User: One glutamate on a helix of this bacterial Fe2OG dioxygenase domain-containing protein sits in the middle of a nanobody's modelled binding site. How does the nanobody meet it?

Target: MELTPQEIQLFRHNGFIKLPTQLSTDHVVALKTAALKDMAEAVEPVVKQNDRIVRISAVWERGGIFRETITCDEILNPLESLLGPDIEFLLNRHNHVYLRDAGSSHSLALHRDVRHWSRTIATVLVYLEDTNLENGCTRIVPGSHHLPAFANLKDDGVREIAASQTIPLPMPAGGLLAIDSMIIHSTGINHTDRTRMSMTLGYHSADELASGDNPKKVLVRGERPYRGNDKPREY

Starting nanobody: QLQLVESGGGLVQAGGSMRLSCAASRNIISYWMGWHRQAPGKQRELVAKIGIVTITYADSVKGRFTISRDNTKNTVYLQMNSLKVEDTAVYYCAAREFTSTSPYWGQGTQVTVSS

Folding the sequences together gives this model.
Amino acid sequence: MELTPQEIQLFRHNGFIKLPTQLSTDHVVALKTAALKDMAEAVEPVVKQNDRIVRISAVWERGGIFRETITCDEILNPLESLLGPDIEFLLNRHNHVYLRDAGSSHSLALHRDVRHWSRTIATVLVYLEDTNLENGCTRIVPGSHHLPAFANLKDDGVREIAASQTIPLPMPAGGLLAIDSMIIHSTGINHTDRTRMSMTLGYHSADELASGDNPKKVLVRGERPYRGNDKPREY
Amino acid sequence: QLQLVESGGGLVQAGGSMRLSCAASRNIISYWMGWHRQAPGKQRELVAKIGIVTITYADSVKGRFTISRDNTKNTVYLQMNSLKVEDTAVYYCAAREFTSTSPYWGQGTQVTVSS
Repeated sequence: MELTPQEIQLFRHNGFIKLPTQLSTDHVVALKTAALKDMAEAVEPVVKQNDRIVRISAVWERGGIFRETITCDEILNPLESLLGPDIEFLLNRHNHVYLRDAGSSHSLALHRDVRHWSRTIATVLVYLEDTNLENGCTRIVPGSHHLPAFANLKDDGVREIAASQTIPLPMPAGGLLAIDSMIIHSTGINHTDRTRMSMTLGYHSADELASGDNPKKVLVRGERPYRGNDKPREY
Repeated sequence: QLQLVESGGGLVQAGGSMRLSCAASRNIISYWMGWHRQAPGKQRELVAKIGIVTITYADSVKGRFTISRDNTKNTVYLQMNSLKVEDTAVYYCAAREFTSTSPYWGQGTQVTVSS
């Protein structure tokens, strides 16, 4: 499903959009089952906090349902409207599933996923349970992807202003949120006694100017037809 | 490289049923598998595709066609029920690895639906 011009403009202005597509219930269940199995078996790489696994990384490399999810039409079709027809997946930013415990502080602080990028990286958040104010849904600062890098400002000062301007984004299970990777965002506190799970995936256009090949990029749609402004076009 | 061999095509009366098979030369677990068709004078179009858990059908075949896969036999099936004359086409098996943007194609099998 293509995004409308209005949806594209909302993403450009606000730095986020709830995608009009979502994963089916069966897809969500299969994805949760695979992630929980790898967490229970501690299939590396994992991240632990207080002796509990809070993240599995390198989910593309795990294959199966993870690769089906990363390459599915529900994600890639609307991303073509944001990134163009040639899309790469970033193995090193982002490529993981989070499990968030009650009161977990991991990734709660306001942050940007990247600070220095010449092209849009779209981070797609895949919600595997309903998220709301009580269990610590995603929070964002609309338009903050337009702000310069934090290097020009004291982190505490910028964080205080950003905190006053955050809004919560509740999302249903199977929901897909696209954010500009420069957007300031966080996760709320999980006040419940239950865990909640999400998957975080990073994409960008294959039509980026780069000084060399990056082995941490995988082409997932289209081609890489362009090599730079100072070289002959290949088409 | 992956080779795909279709079978099961032929002539069938309108309202009839037919089952196509596509045998792959290797394990297909990590592939999107699918069927496309090309009617005379038309472009090739998606009929159905199947991943590990996801299934997509073209609107024109929903409720009449069923795609399935048997990974132990490296085979994909298309069960076609309530066939119509407009289903007449060459049917192609397609496979695309999750890591690739380029599909493999079979040679095609003719399906002819007579009134």

Expert: That is the target's E68, numbering each chain sequentially rather than by an antibody scheme. In the binder's CDR2, the backbones of I52, V53 and T54 hydrogen-bond to it, as does the T54 side chain. W32 from CDR1 and F98 from CDR3 rest against it. All structures and binding effects here are computed estimates, untested by experiment.

User: Does predicted binding survive the binder mutations T54I and F98L intact?

Expert: No, it is predicted to weaken, so the starting design remains the current lead. The binder's T54 lies against target H27 and bonds to E68, while F98 covers target R67 and E68. Isoleucine lacks the hydroxyl, and leucine lacks the broad aromatic face. Either loss could matter, but the mutations come together and the model finds no reliable placement for this design.

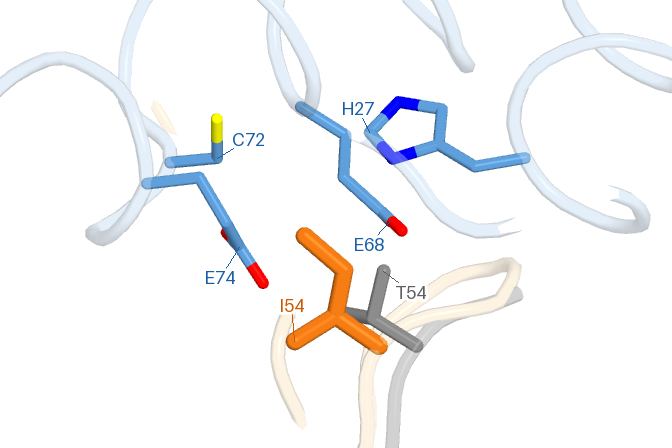
T54I beside target H27, E68, C72 and E74, with the old side chain gray, the new one orange and target residues blue. Here and below, any dashes link polar atoms that lie close in one sampled model; the description keeps to bonds found in a majority of the models.

User: Is binding impaired by T101L?

Expert: No, predicted binding is preserved, and the lead keeps T101. This CDR3 threonine touches L219 and R221 on a target strand and hydrogen-bonds to the G222 backbone. Leucine gives up that bond but adds contact with target V220, apparently an even trade.

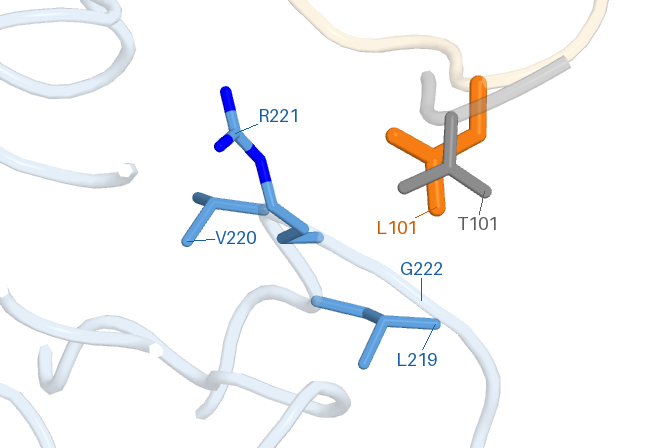
T101L with target L219, V220, R221 and G222.

User: Do K49Y and V53K cost us anything in binding?

Expert: Yes, some predicted binding is lost, and neither is kept. In the lead's CDR2, K49 forms a salt bridge with target D73, and V53 nestles against target H27 and I65. Tyrosine removes the charge that pairs with D73, while lysine brings a charge to a partly nonpolar patch. Both are plausible penalties, though the new pose is too uncertain to separate them.

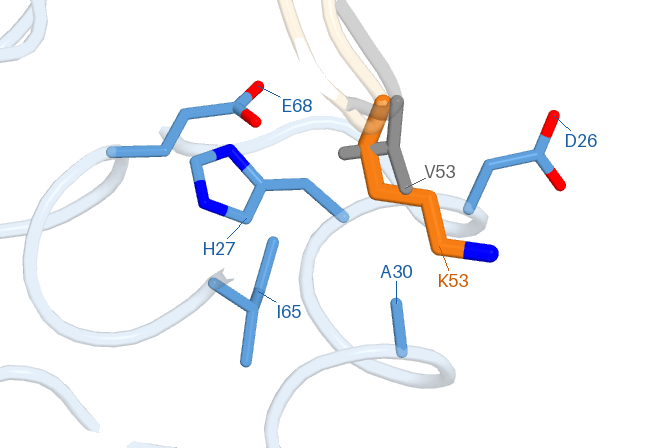
V53K laid onto the earlier design's pose, near target H27, I65 and E68.

User: True or false: the T99G design would outperform the current lead.

Expert: True, it is predicted to, and it becomes the lead. The CDR3 threonine presses on target W60 and R67. Glycine only grazes target W60, T71, V218 and L219, and the binder's T101 loses its bond to target G222. The contacts alone don't explain the gain. Perhaps removing the side chain relieves crowding or lets the loop bend more comfortably.

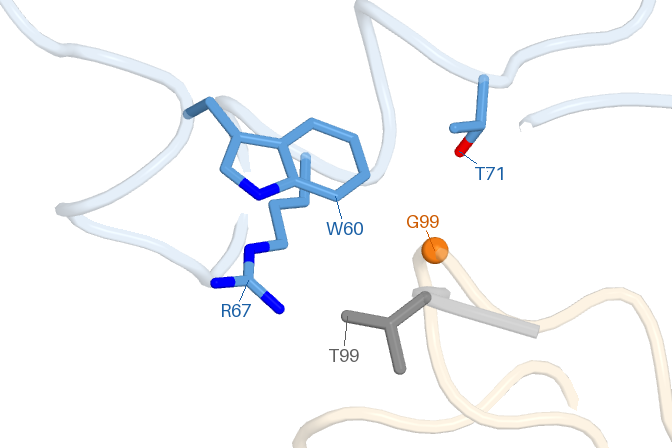
T99G with target W60, R67 and T71.

User: Where does G99D land relative to the current lead?

Expert: Far below it in predicted binding, so G99 stays. Glycine's light contacts give way to a design with no dependable pose. Aspartate probably adds unwanted bulk and a charge that is costly to bury near the target's W60, V218 and L219.

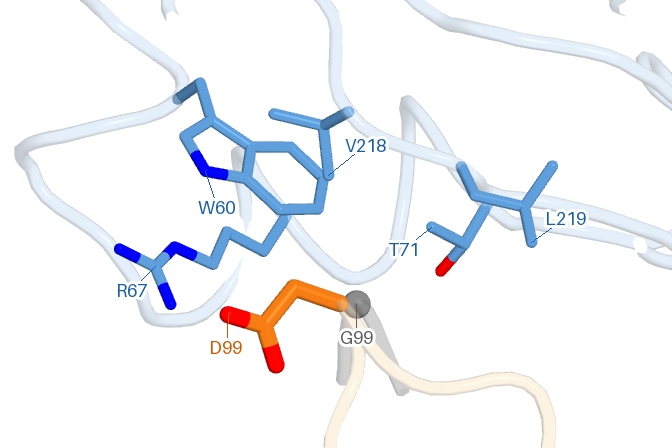
G99D among target W60, R67, T71, V218 and L219.

User: Does binding survive T54V intact?

Expert: Yes, intact by prediction, and the lead keeps T54. Valine has threonine's shape without its hydroxyl, so the side-chain bond to target E68 disappears while the backbone bond remains. Valine fits against target H27 and E68, and the binder's W32 gains a hydrogen bond to target T71. These contacts may make up for the hydroxyl.

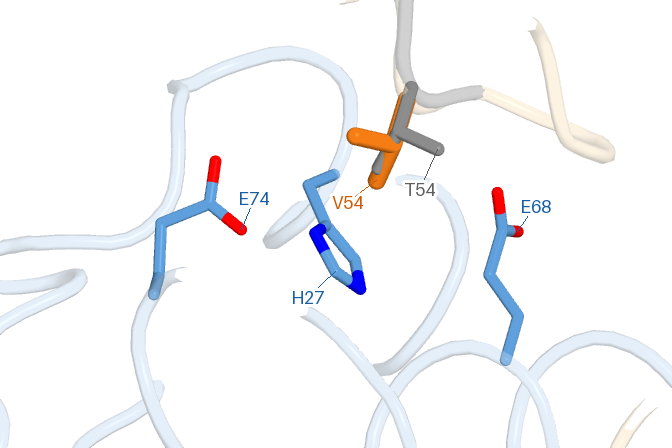
T54V with target H27, E68 and E74.

User: Is binding impaired by G99M?

Expert: Yes, predicted binding is severely impaired, and the lead is unchanged. Where glycine skims the surface around target W60, methionine leaves the model unable to settle on a complex. Since an uncharged, flexible side chain also fares badly, size or backbone geometry seems a likelier problem than charge alone.

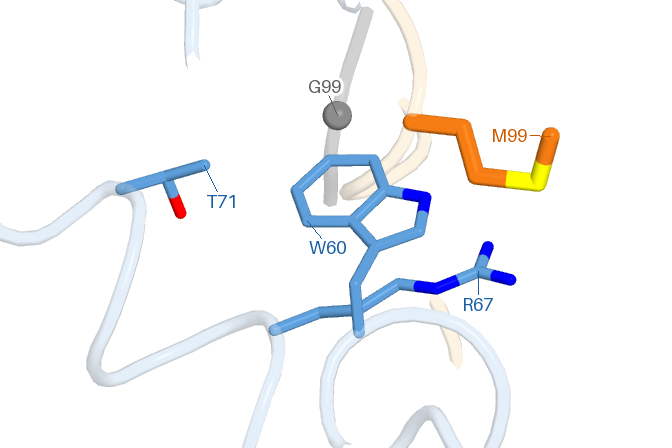
G99M with target W60, R67 and T71.

User: Is there a cost to W32P together with G51D?

Expert: Yes, a large loss of predicted binding, so both are dropped. The binder's W32 leans on target E68 and T71, and its G51 just brushes E68. The mutant has no trustworthy pose. Proline removes the ring and constrains CDR1, while aspartate could repel E68 from CDR2, but their shares of the loss are unknown.

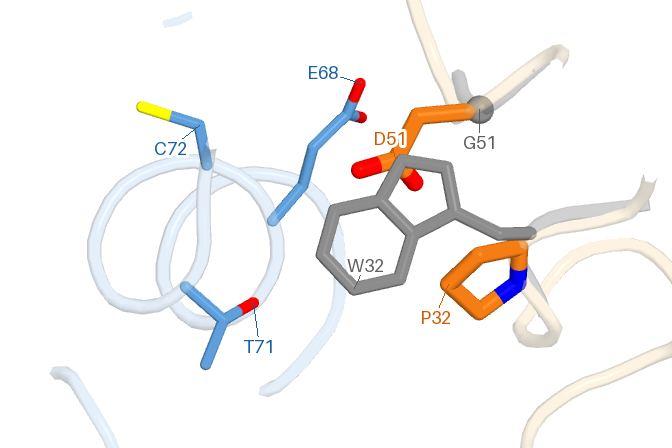
W32P and G51D laid onto the earlier design's pose, with target E68, T71 and C72.

User: True or false: S30E would outperform the current lead.

Expert: True, its modelled binding is better, and E30 joins G99 in the lead. Serine at this CDR1 position makes no consistent contact. The longer glutamate reaches a target loop, resting on G63 and hydrogen-bonding to the G64 backbone, which a glycine leaves accessible. The binder's T101 also regains its bond to target G222. The added reach likely explains the improvement.

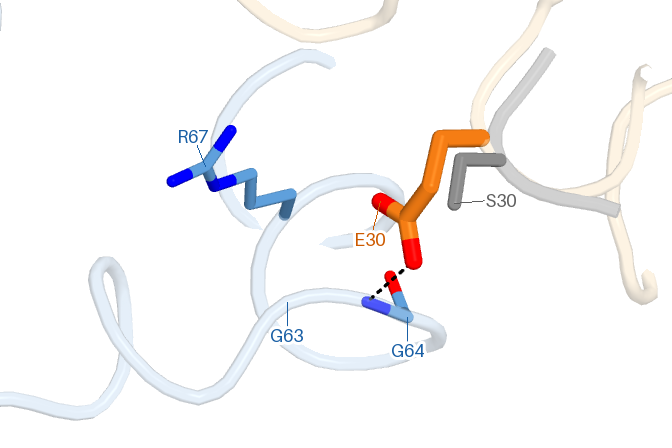
S30E with target G63, G64 and R67.

User: Where does a design with V53I and G99E land?

Expert: Below the current lead in predicted binding, so neither carries forward. The binder's I53 keeps valine's contacts and adds target D26. Its E99 replaces glycine's faint contacts with packing against target W60 and a salt bridge to R67. More contacts evidently need not mean a better design. The other results at position 99 cast suspicion on glutamate, although this pair doesn't isolate it.

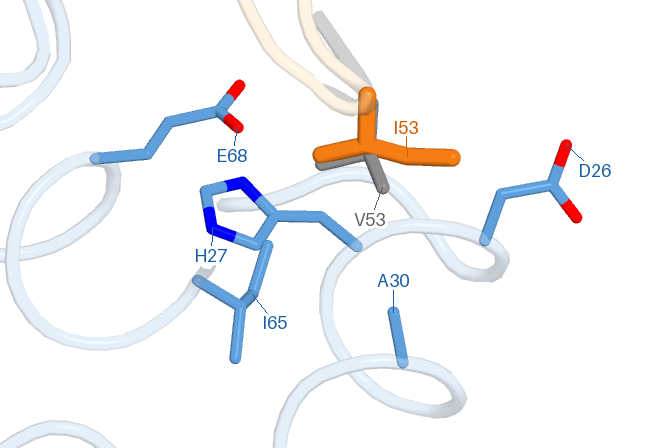
V53I with target D26, H27, A30, I65 and E68.

User: Does binding survive I52L intact?

Expert: Yes, it is expected to hold, and the lead stays as it is. Both side chains sit against target G64, and the CDR2 backbone bonds to target E68 either way. That contact seems indifferent to where the side chain branches.

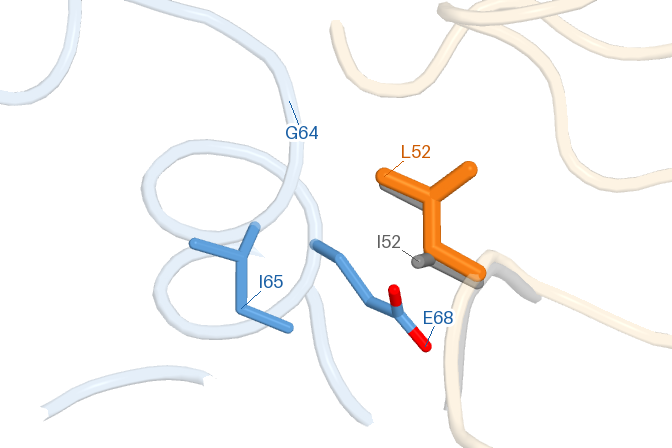
I52L with target G64, I65 and E68.

User: Is binding impaired by W32S?

Expert: Yes, it is predicted to suffer, so W32 stays. In the current lead, this tryptophan spans target E68 and C72, whereas serine makes no lasting contact. The binder's T54 gains packing on E68, but its T101 loses packing against target L219, V220 and R221. The large ring may therefore help seat CDR3 as well as supplying its own contact surface.

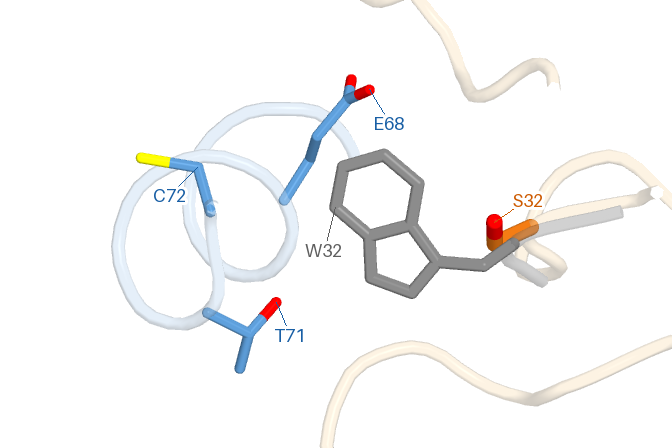
W32S with target E68, T71 and C72.

User: Does T101Q cost us anything?

Expert: No cost; predicted binding holds, and T101 remains. Threonine lies along target L219, V220 and R221 and bonds to the G222 backbone. Glutamine keeps the R221 contact and bonds to the V220 backbone instead. Together with the leucine result, this suggests the target strand accepts several kinds of partner.

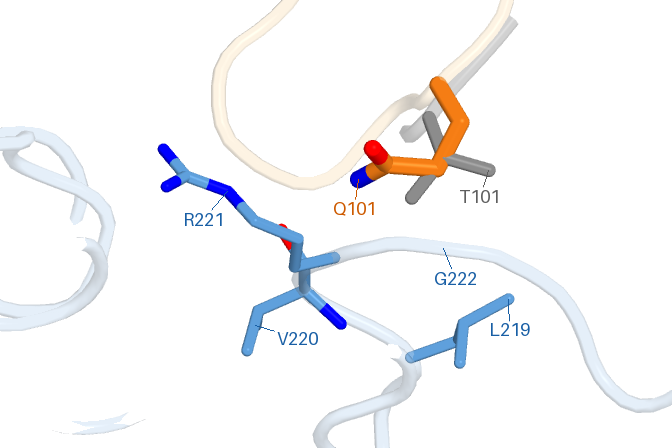
T101Q with target L219, V220, R221 and G222.

User: True or false: I29L with I52L would outperform the current lead.

Expert: True, according to the prediction, and both enter the lead. The binder's L52 retains the contact with target G64 and the backbone bond to E68. In CDR1, I29 has no stable contact, while L29 lightly touches target G64. Because I52L alone ties with the same lead, the gain points to I29L, by itself or in combination. So faint a contact hardly explains it, and an effect on loop shape is only a possibility.

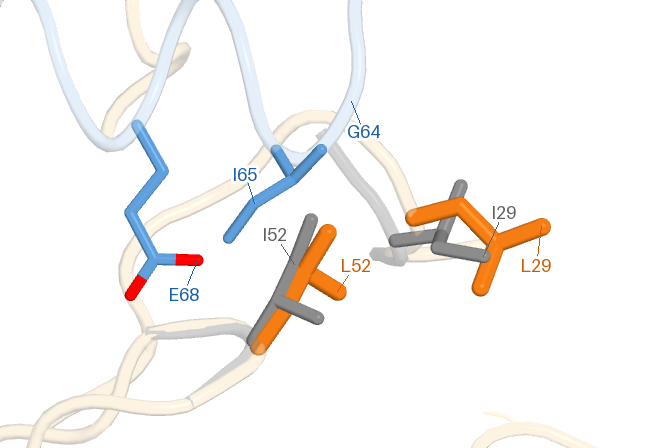
I52L and I29L with target G64, I65 and E68.

User: Where does W32Y with T54I land relative to the current lead?

Expert: On par in predicted binding, so neither is adopted. The binder's Y32 meets target E68 and C72 more lightly than tryptophan does. I54 loses the hydroxyl bond to target E68 but lies against that residue, keeping the backbone bond and the H27 contact. The binder's T101 also loses contact with target L219. Tolerance of T54I here hints that F98L drives the loss when those mutations are paired, though the backgrounds differ.

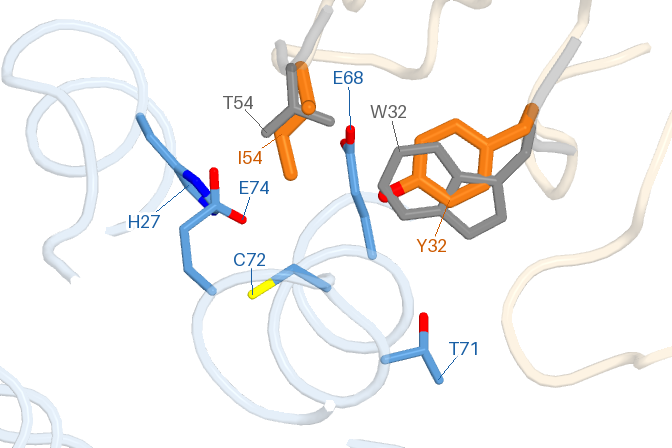
T54I and W32Y with target H27, E68, T71, C72 and E74.

User: Which design comes out best overall?

Expert: The one carrying I29L, S30E, I52L and T99G. Its predicted binding is far better than the starting design's, with moderate confidence in the modelled interface.

Its sequence is: QLQLVESGGGLVQAGGSMRLSCAASRNILEYWMGWHRQAPGKQRELVAKIGLVTITYADSVKGRFTISRDNTKNTVYLQMNSLKVEDTAVYYCAAREFGSTSPYWGQGTQVTVSS

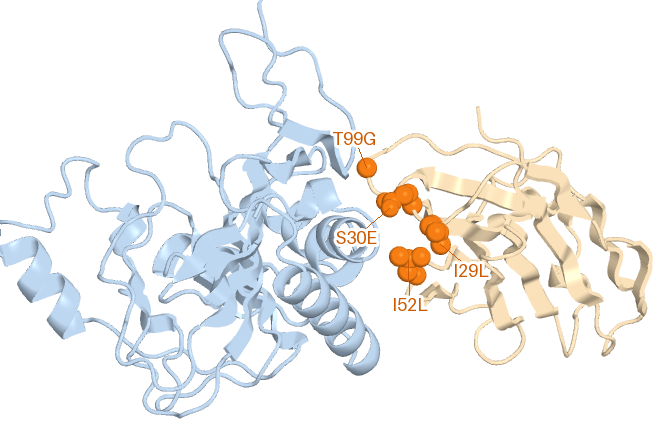
The whole final complex, with the target pale blue, the binder pale orange and side chains that differ from the start as orange spheres.

User: What does this target want from a binder?

Expert: The predictions favor a CDR2 whose backbone at positions 52 to 54 hydrogen-bonds to target E68. Leucine or isoleucine suits position 52, valine at 53 meets target H27 and I65, and threonine or valine serves at 54. Around that core, they favor a large aromatic at binder position 32. The best design also keeps F98 over target R67 and E68, and K49 paired with target D73, though neither is varied alone.

At the edges, they favor binder E30 reaching the target's G63 and G64 loop, with L29 beside it, at least when L52 is present. Binder position 101 is permissive, taking threonine, leucine or glutamine, whereas position 99 does best as glycine.

The predictions argue against adding a side chain at 99, even one that offers a salt bridge, and against shrinking W32 to serine. With less certainty, because the evidence comes from paired mutations, they also disfavor proline at 32, new charges at 51 or 53, and giving up K49 or F98.